A nanobody against a HicB-like antitoxin domain

A leucine on a β-strand, with acidic residues scattered around it, marked the nanobody's site on the target, a bacterial HicB-like antitoxin domain-containing protein. All structures were generated by modelling, and the effects on binding were predicted from them rather than measured.

Target sequence: MYKDLYVFPAIFDYAEDGISVEFPDLPGCLTCGDNTEEALKNAKEALELHLYGMEKDNEPIPEPTPIDKIKIEPNQVLVLVEAWMPLVRSEMDNKAVKKTLTLPKWLNDLAEKKKINFSRVLQQALKEQLGIKEREI

Starting nanobody (VHH) sequence: EVQLVESGGGQVETGGSLRLSCQASGSTSRIRPIAWFRQRPGKEREFVATIFIHNDRTTYGSSVKGRFTISRDNAKSTVYLQMNSLKPEDTAVYYCYAASSGGESWGQGTQVTVSS

A model of the two together, with the target as the first chain:
């Protein structure tokens, strides 16, 4: 059974021109950034996607190595990164799906000339047909 | 933005060797880790090896450690995977991967087939 909350240590490896990130417990979960803020943002996204992929493939997710057992070098720091998987699963369920459609040429040409967003119009029309109402912002 | 092209795949007998190459082009100055992944028949993609460009530190998946070596030639923007002592279970499509601050890139893959 997969958990809702994961916390994994990441190694942030600092160089003059950027930061490399890896997760010791998750081989292949890799990213980078030009500064600490970007590296942390990217680390969170990488962890979330990696864990989601493991869940989708029914792979066992390893236990994180205790932070005090991870060896680092002088230019490295350990950063704990959190993944809240219910949000990740929800976002992936809402990912856009490509649909190929045909339209009468006259209608297509007019809509393109007016720079109409076909995807947004289609989504609104589908929601109306389905009786789906979104909350107002 | 970053384009990756793998080469060097092919068919080889058990116990043999192959050397894969990954040529990077485009906005390559911001690449940090470059890695190899593979997808065996009927399996999901799995990690093989990575090299960190700034200090050449390497890590390996447990199934290939001791047999595969990742390296690079900075002058040619090329990363290599030397695969020795190949086994039938190493049969897979091998993909090059690069991470940069602008995103990630994948190559198209190169087939490696290890016959009995």
């Amino acid at each position: 059974m997969y958990k809702d909350l994961y916390v994994f240590p990441a190694i942030f490896d600092y160089a003059e021109d950027g930061i490399s990130v890896e997760f010791p417990d998750l081989p292949g979960c890799l990213t980078c950034g030009d500064n600490t803020e970007e590296a942390l943002k990217n680390a969170k996204e990488a962890l979330e996607l990696h864990l989601y992929g493991m869940e989708k493939d029914n792979e066992p997710i390893p236990e994180p190595t205790p932070i005090d057992k991870i060896k680092i070098e002088p230019n490295q720091v350990l950063v704990l990164v959190e993944a809240w998987m219910p949000l990740v699963r929800s976002e992936m369920d809402n990912k856009a799906v490509k649909k190929t459609l045909t339209l009468p040429k006259w209608l297509n040409d007019l809509a393109e000339k007016k720079k109409i967003n076909f995807s947004r119009v289609l989504q609104q029309a589908l929601k109306e047909q389905l009786g789906i109402k979104e909350r107002e912002i | 933005e970053v384009q990756l092209v793998e080469s060097g795949g092919g068919q080889v007998e058990t116990g043999g060797s192959l050397r894969l190459s990954c040529q990077a082009s485009g906005s390559t100055s911001r690449i940090r880790p470059i890695a190899w992944f593979r997808q065996r028949p009927g399996k999901e993609r799995e990690f093989v090896a990575t090299i960190f460009i700034h200090n050449d530190r390497t890590t390996y998946g447990s199934s290939v450690k001791g047999r595969f070596t990742i390296s690079r030639d900075n002058a040619k923007s090329t990363v290599y995977l030397q695969m020795n002592s190949l086994k039938p279970e190493d049969t897979a499509v091998y993909y090059c991967y690069a991470a940069s601050s602008g995103g990630e890139s994948w190559g198209q893959g190169t087939q490696v087939t290890v016959s009995s």

Residues were numbered sequentially along each chain, not by an antibody scheme. Each step tested one mutation in the nanobody against the parent, the best design up to that point.

1. R30G removed a CDR1 arginine that formed a salt bridge with target Asp34. Taken alone, the variant was predicted to bind less tightly than the parent. It could not be placed reliably on the target, so the cause was uncertain, but glycine may have made the loop too flexible.

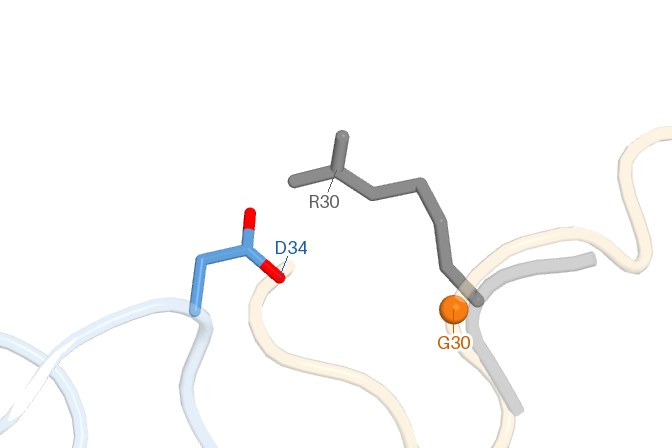
R30G, laid onto the parent's pose near target Asp34, with the old side chain in gray, the new residue in orange and target residues in blue. In every panel, a dashed line is a polar contact in that particular model; a bond that most other predictions lack is treated as absent in the text.

2. F52T replaced a CDR2 phenylalanine that lay against the target's strand residues Ser20 and Glu22. In a word, the prediction was worse. No dependable pose emerged, and threonine was probably too small to cover the surface beneath the flat ring.

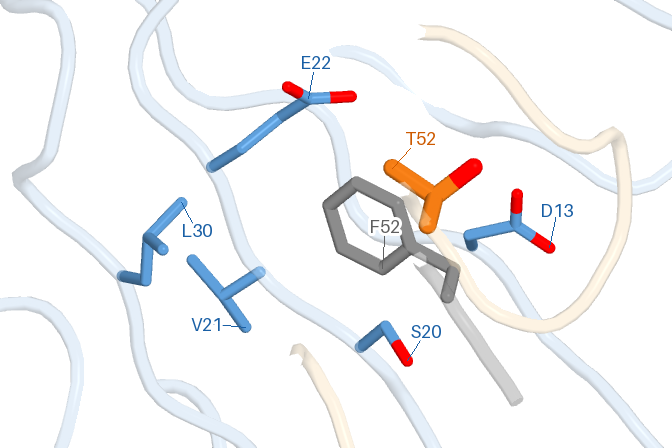
F52T with target Asp13, Ser20, Glu22 and Leu30.

3. R32N changed a CDR1 arginine that rested on target Asp17 and Cys32 and formed a salt bridge with the aspartate. The mutation likely made the nanobody a looser binder. Its position on the target became uncertain, perhaps because asparagine lacked the reach and charge to engage this acidic loop.

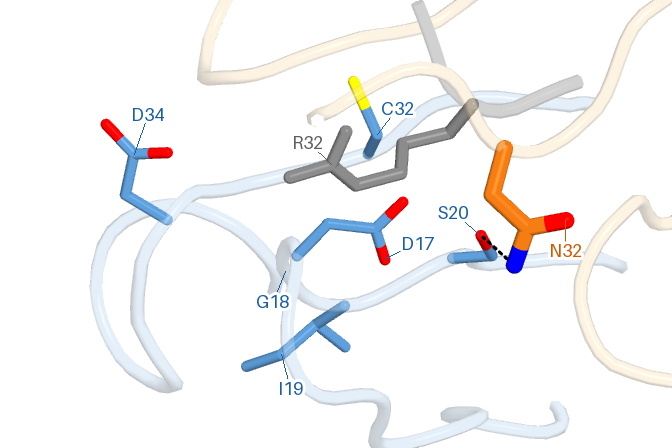
R32N with target Asp17, Gly18, Cys32 and Asp34.

4. R57Q neutralized a CDR2 arginine that made salt bridges to target Asp13 and Glu22. It was expected to weaken binding. The modelling did not settle on a binding mode. Glutamine could donate hydrogen bonds but presumably could not replace a positive charge between neighboring carboxylates.

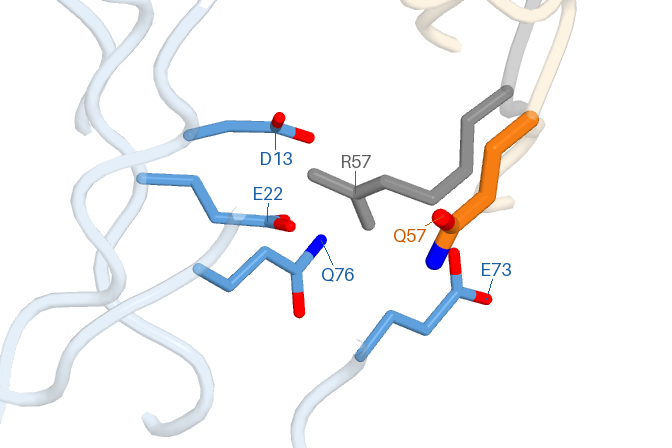
R57Q, laid onto the parent's pose, with target Asp13, Glu22 and Gln76.

5. E104N altered a CDR3 glutamate that had no persistent contact with the target. On its own, the variant was predicted to bind more tightly, and it became the parent. The asparagine made no lasting contact either, so contacts did not explain the gain. Removing a negative charge may have eased long-range repulsion from the acidic site.

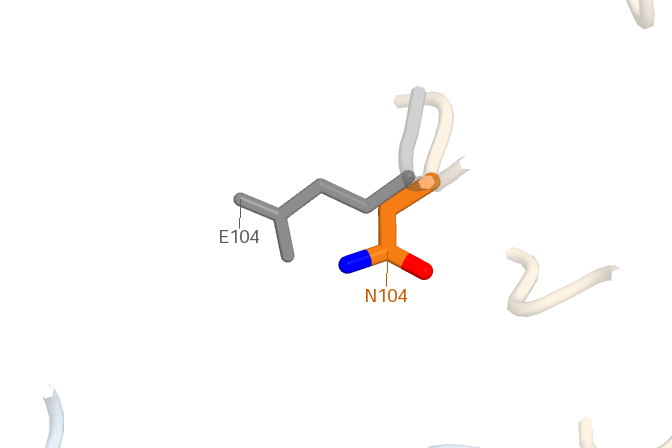
E104N, with no target residue close enough to be drawn.

6. T50D substituted the CDR2 threonine that sat against target Leu30. The predicted result was, in short, far worse. No trustworthy pose was found. A carboxylate pressed against leucine would shed its water without gaining a partner, which probably accounted for the loss.

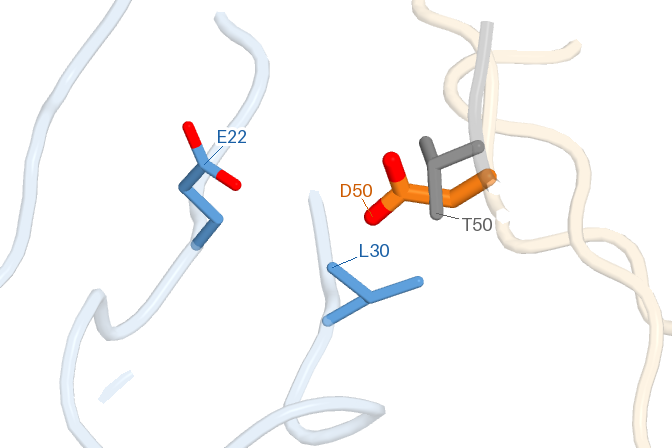
T50D with target Glu22 and Leu30.

7. R32K returned to the nanobody's Arg32, which in this parent hydrogen-bonded to the backbone of target Asp17, lay against Gly18 and Cys32, and formed a salt bridge with Asp34. Lysine likely made for a much looser binder, and its complex could not be modelled with confidence. Charge alone appeared insufficient: arginine's flat guanidinium group can stack on a surface while donating hydrogen bonds in several directions.

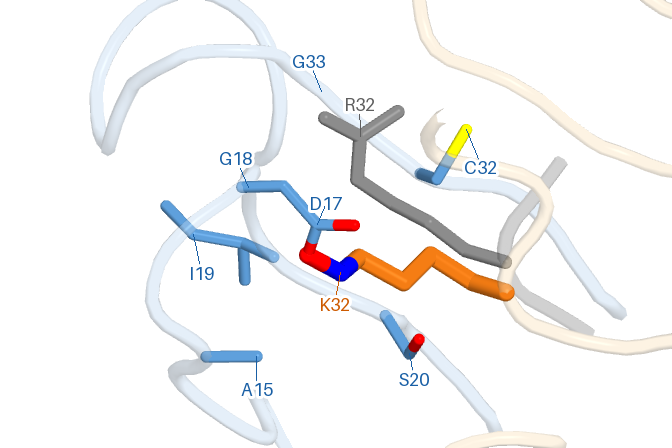
R32K with target Asp17, Gly18, Ser20 and Cys32.

8. Y97W enlarged an aromatic residue at the base of CDR3 that only grazed target Leu30. It was expected to improve binding and was carried forward alongside E104N. The tryptophan rested against Leu30, suggesting that its broader ring buried nonpolar surface that tyrosine had scarcely reached.

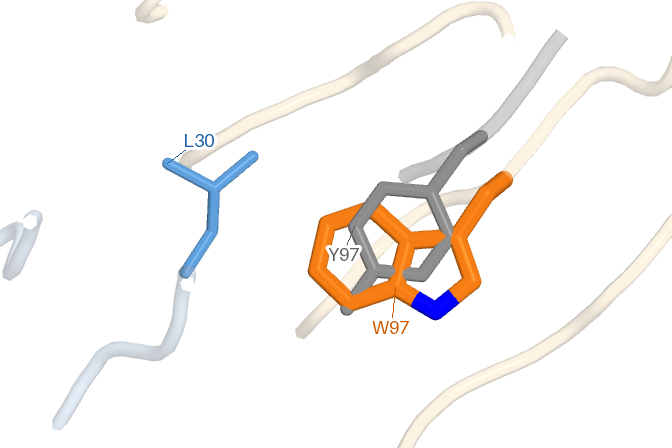
Y97W with target Leu30.

9. N55D put a negative charge on a CDR2 residue that hydrogen-bonded to target Asp13. By itself, the variant was predicted to bind about as tightly as the parent, and it was not retained. The new aspartate sat close to the like charge of Asp13. The original hydrogen bond may have contributed little, and the nanobody's nearby Arg57 may have softened the repulsion.

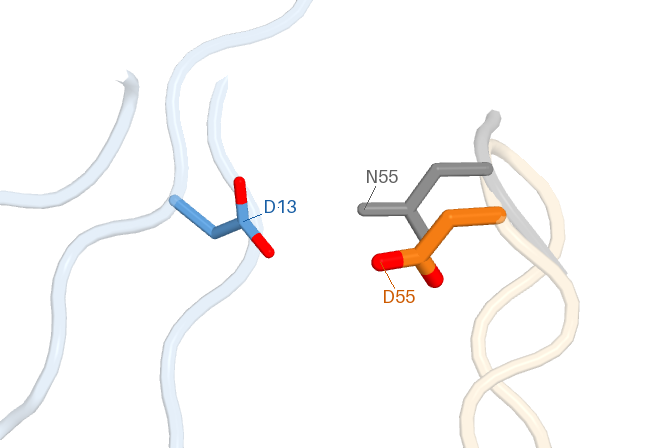
N55D with target Asp13.

10. N55R gave the same asparagine, still hydrogen-bonded to target Asp13 in the parent, a long, positive side chain. Put briefly, the prediction was far worse. The arginine lay against Asp13, formed a salt bridge with it and hydrogen-bonded to the backbone of target Tyr14. However, the nanobody's His54 lost its hydrogen bond and packing with Asp13 and bonded to target Asp17 instead. Displacing that histidine probably cost more than the new contacts supplied.

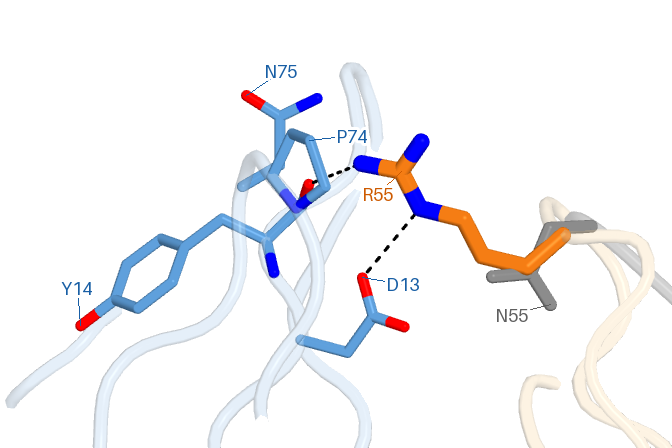
N55R with target Asp13 and Tyr14.

11. T59H replaced a CDR2 threonine that just brushed target Glu22. It likely left the nanobody a looser binder than the parent. The histidine both touched and hydrogen-bonded to Glu22, so the contacts offered no clear explanation. It may have interfered with the nanobody's Arg57, which used the same carboxylate.

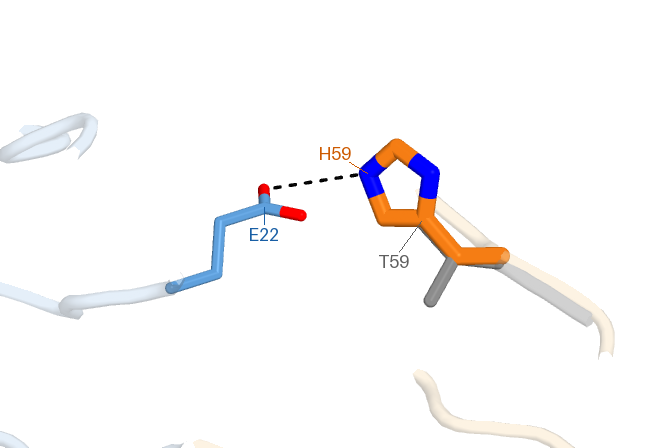
T59H with target Glu22.

12. H54K exchanged the CDR2 histidine that hydrogen-bonded to target Asp13 and fitted against Asp13 and Ala15. It was expected to weaken binding greatly. The lysine only skimmed target Ala15 and Asp17 and no longer engaged Asp13. Even among acidic residues, a compact, well-placed ring seemed more useful than a flexible cation.

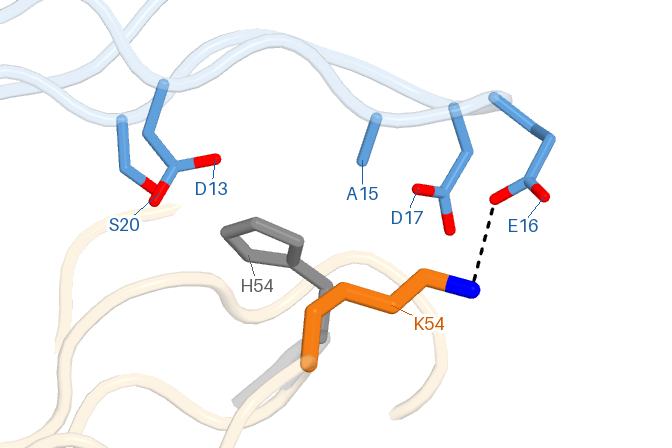
H54K with target Asp13, Ala15 and Asp17.

13. R32L placed a hydrophobic side chain where the nanobody's arginine had hydrogen-bonded to the backbone of target Asp17 and lain against Gly18 and Cys32. Considered alone, the variant was predicted to bind far less tightly. Leucine held no stable contact. The nanobody's Ile31 now touched target Asp17 and Gly18, while its framework Glu44 lost contact with target Asp57. Together with the asparagine and lysine results, this suggested that the position needed arginine's combination of length, shape and hydrogen bonding.

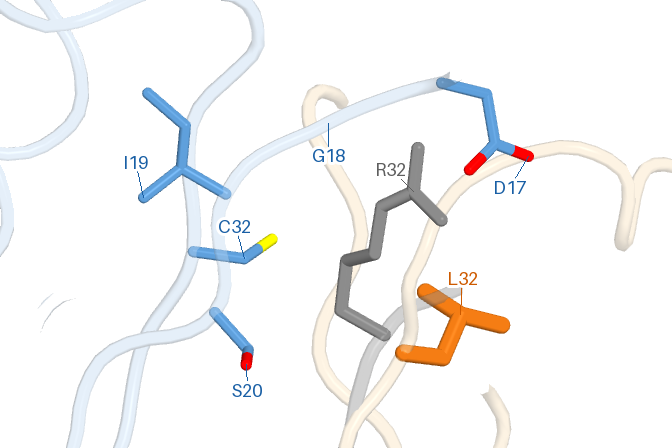
R32L with target Asp17, Gly18 and Cys32.

14. R30S shortened the CDR1 arginine that paired with target Asp34. In a word, the prediction was neutral, and the parent was kept. Serine had no regular partner, and the nanobody's Ser101 also lost its hydrogen bond to Asp34. The salt bridge thus appeared dispensable, consistent with a backbone effect for glycine in step 1, although that step used an earlier parent.

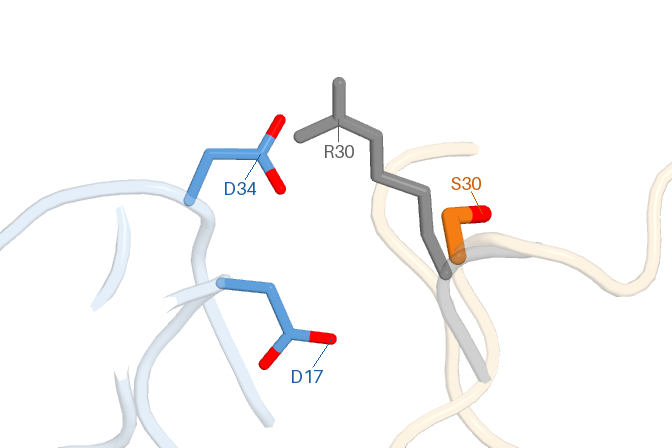
R30S with target Asp17 and Asp34.

15. P33I replaced a CDR1 proline that, in this parent, rested on target Cys32. It likely made the nanobody a much tighter binder, and it joined E104N and Y97W in the parent. Isoleucine nestled against the target's strand residues Ser20, Leu30 and Thr31, probably filling space that proline had left open. The nanobody's Asn55 lost its hydrogen bond to target Asp13, a further sign that this bond mattered little.

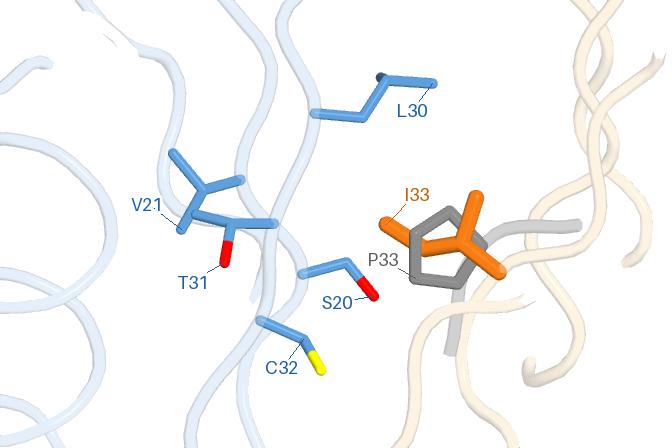
P33I with target Ser20, Leu30, Thr31 and Cys32.

16. R30H again altered the nanobody's Arg30, which still formed its salt bridge with target Asp34. It was expected to leave binding essentially unchanged and was not adopted. Histidine made only glancing contact with target Asp17. As with serine, the result suggested that this position did not depend on the ion pair.

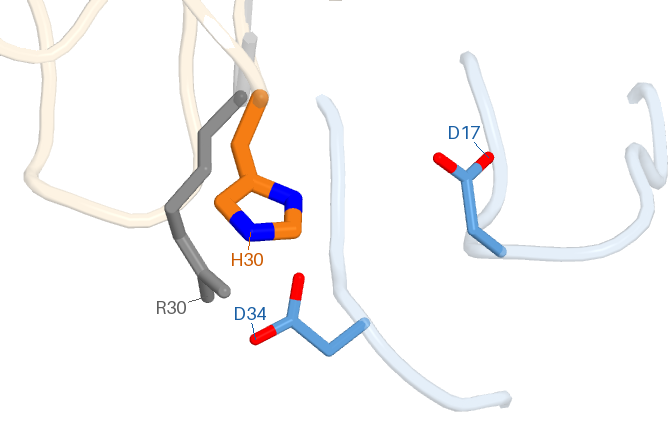
R30H with target Asp17 and Asp34.

17. A99V added bulk to a CDR3 alanine that lightly touched target Cys32. Taken alone, the variant was predicted to bind about as tightly as the parent, and alanine was kept. Valine sat against target Thr31 and Cys32, but the added contact may have buried too little surface to matter.

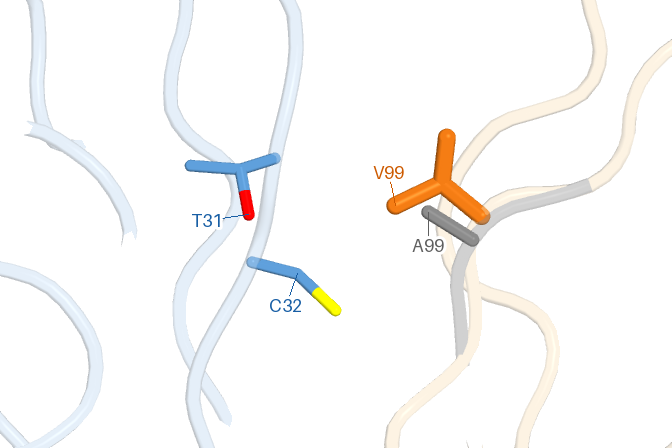
A99V with target Thr31 and Cys32.

The best design overall came from step 15 and carried P33I, Y97W and E104N. Its interface was modelled with confidence, and it was predicted to bind far better than the starting nanobody.

Final sequence: EVQLVESGGGQVETGGSLRLSCQASGSTSRIRIIAWFRQRPGKEREFVATIFIHNDRTTYGSSVKGRFTISRDNAKSTVYLQMNSLKPEDTAVYYCWAASSGGNSWGQGTQVTVSS

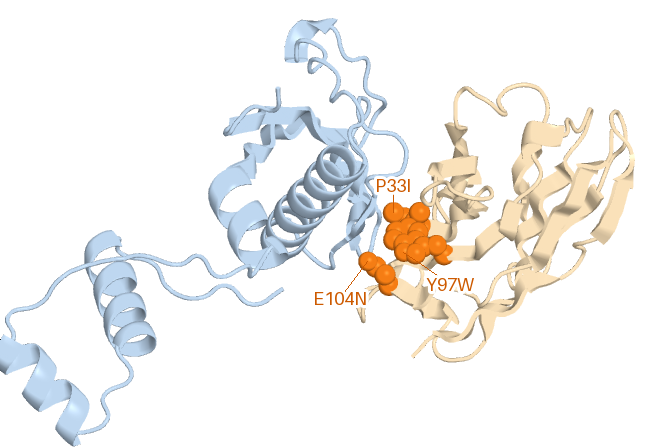
The final complex, with the target in pale blue, the nanobody in pale orange and the side chains that differ from the start as orange spheres.

The predictions favored a binder that covered target Leu30 and its neighbors with uncharged, well-fitted side chains: isoleucine at nanobody position 33, tryptophan at 97 and threonine at 50, with Phe52 over target Ser20 and Glu22. The framework's Phe37 and Phe47 extended this cover to the target's Pro27–Gly28 loop, but were not varied.

Around that patch, the predictions favored particular polar residues in the nanobody: Arg32 for target Asp17 and Asp34, His54 for Asp13, and Arg57 for Asp13 and Glu22. Asparagine was preferred to glutamate at position 104, away from direct contact, while positions 30 and 99 allowed some latitude. The changes to avoid were a negative charge against target Leu30, a small side chain at nanobody position 52, glycine at 30, lysine in place of Arg32 or His54, and bulkier residues at 55 or 59, where new polar contacts came with weaker predicted binding.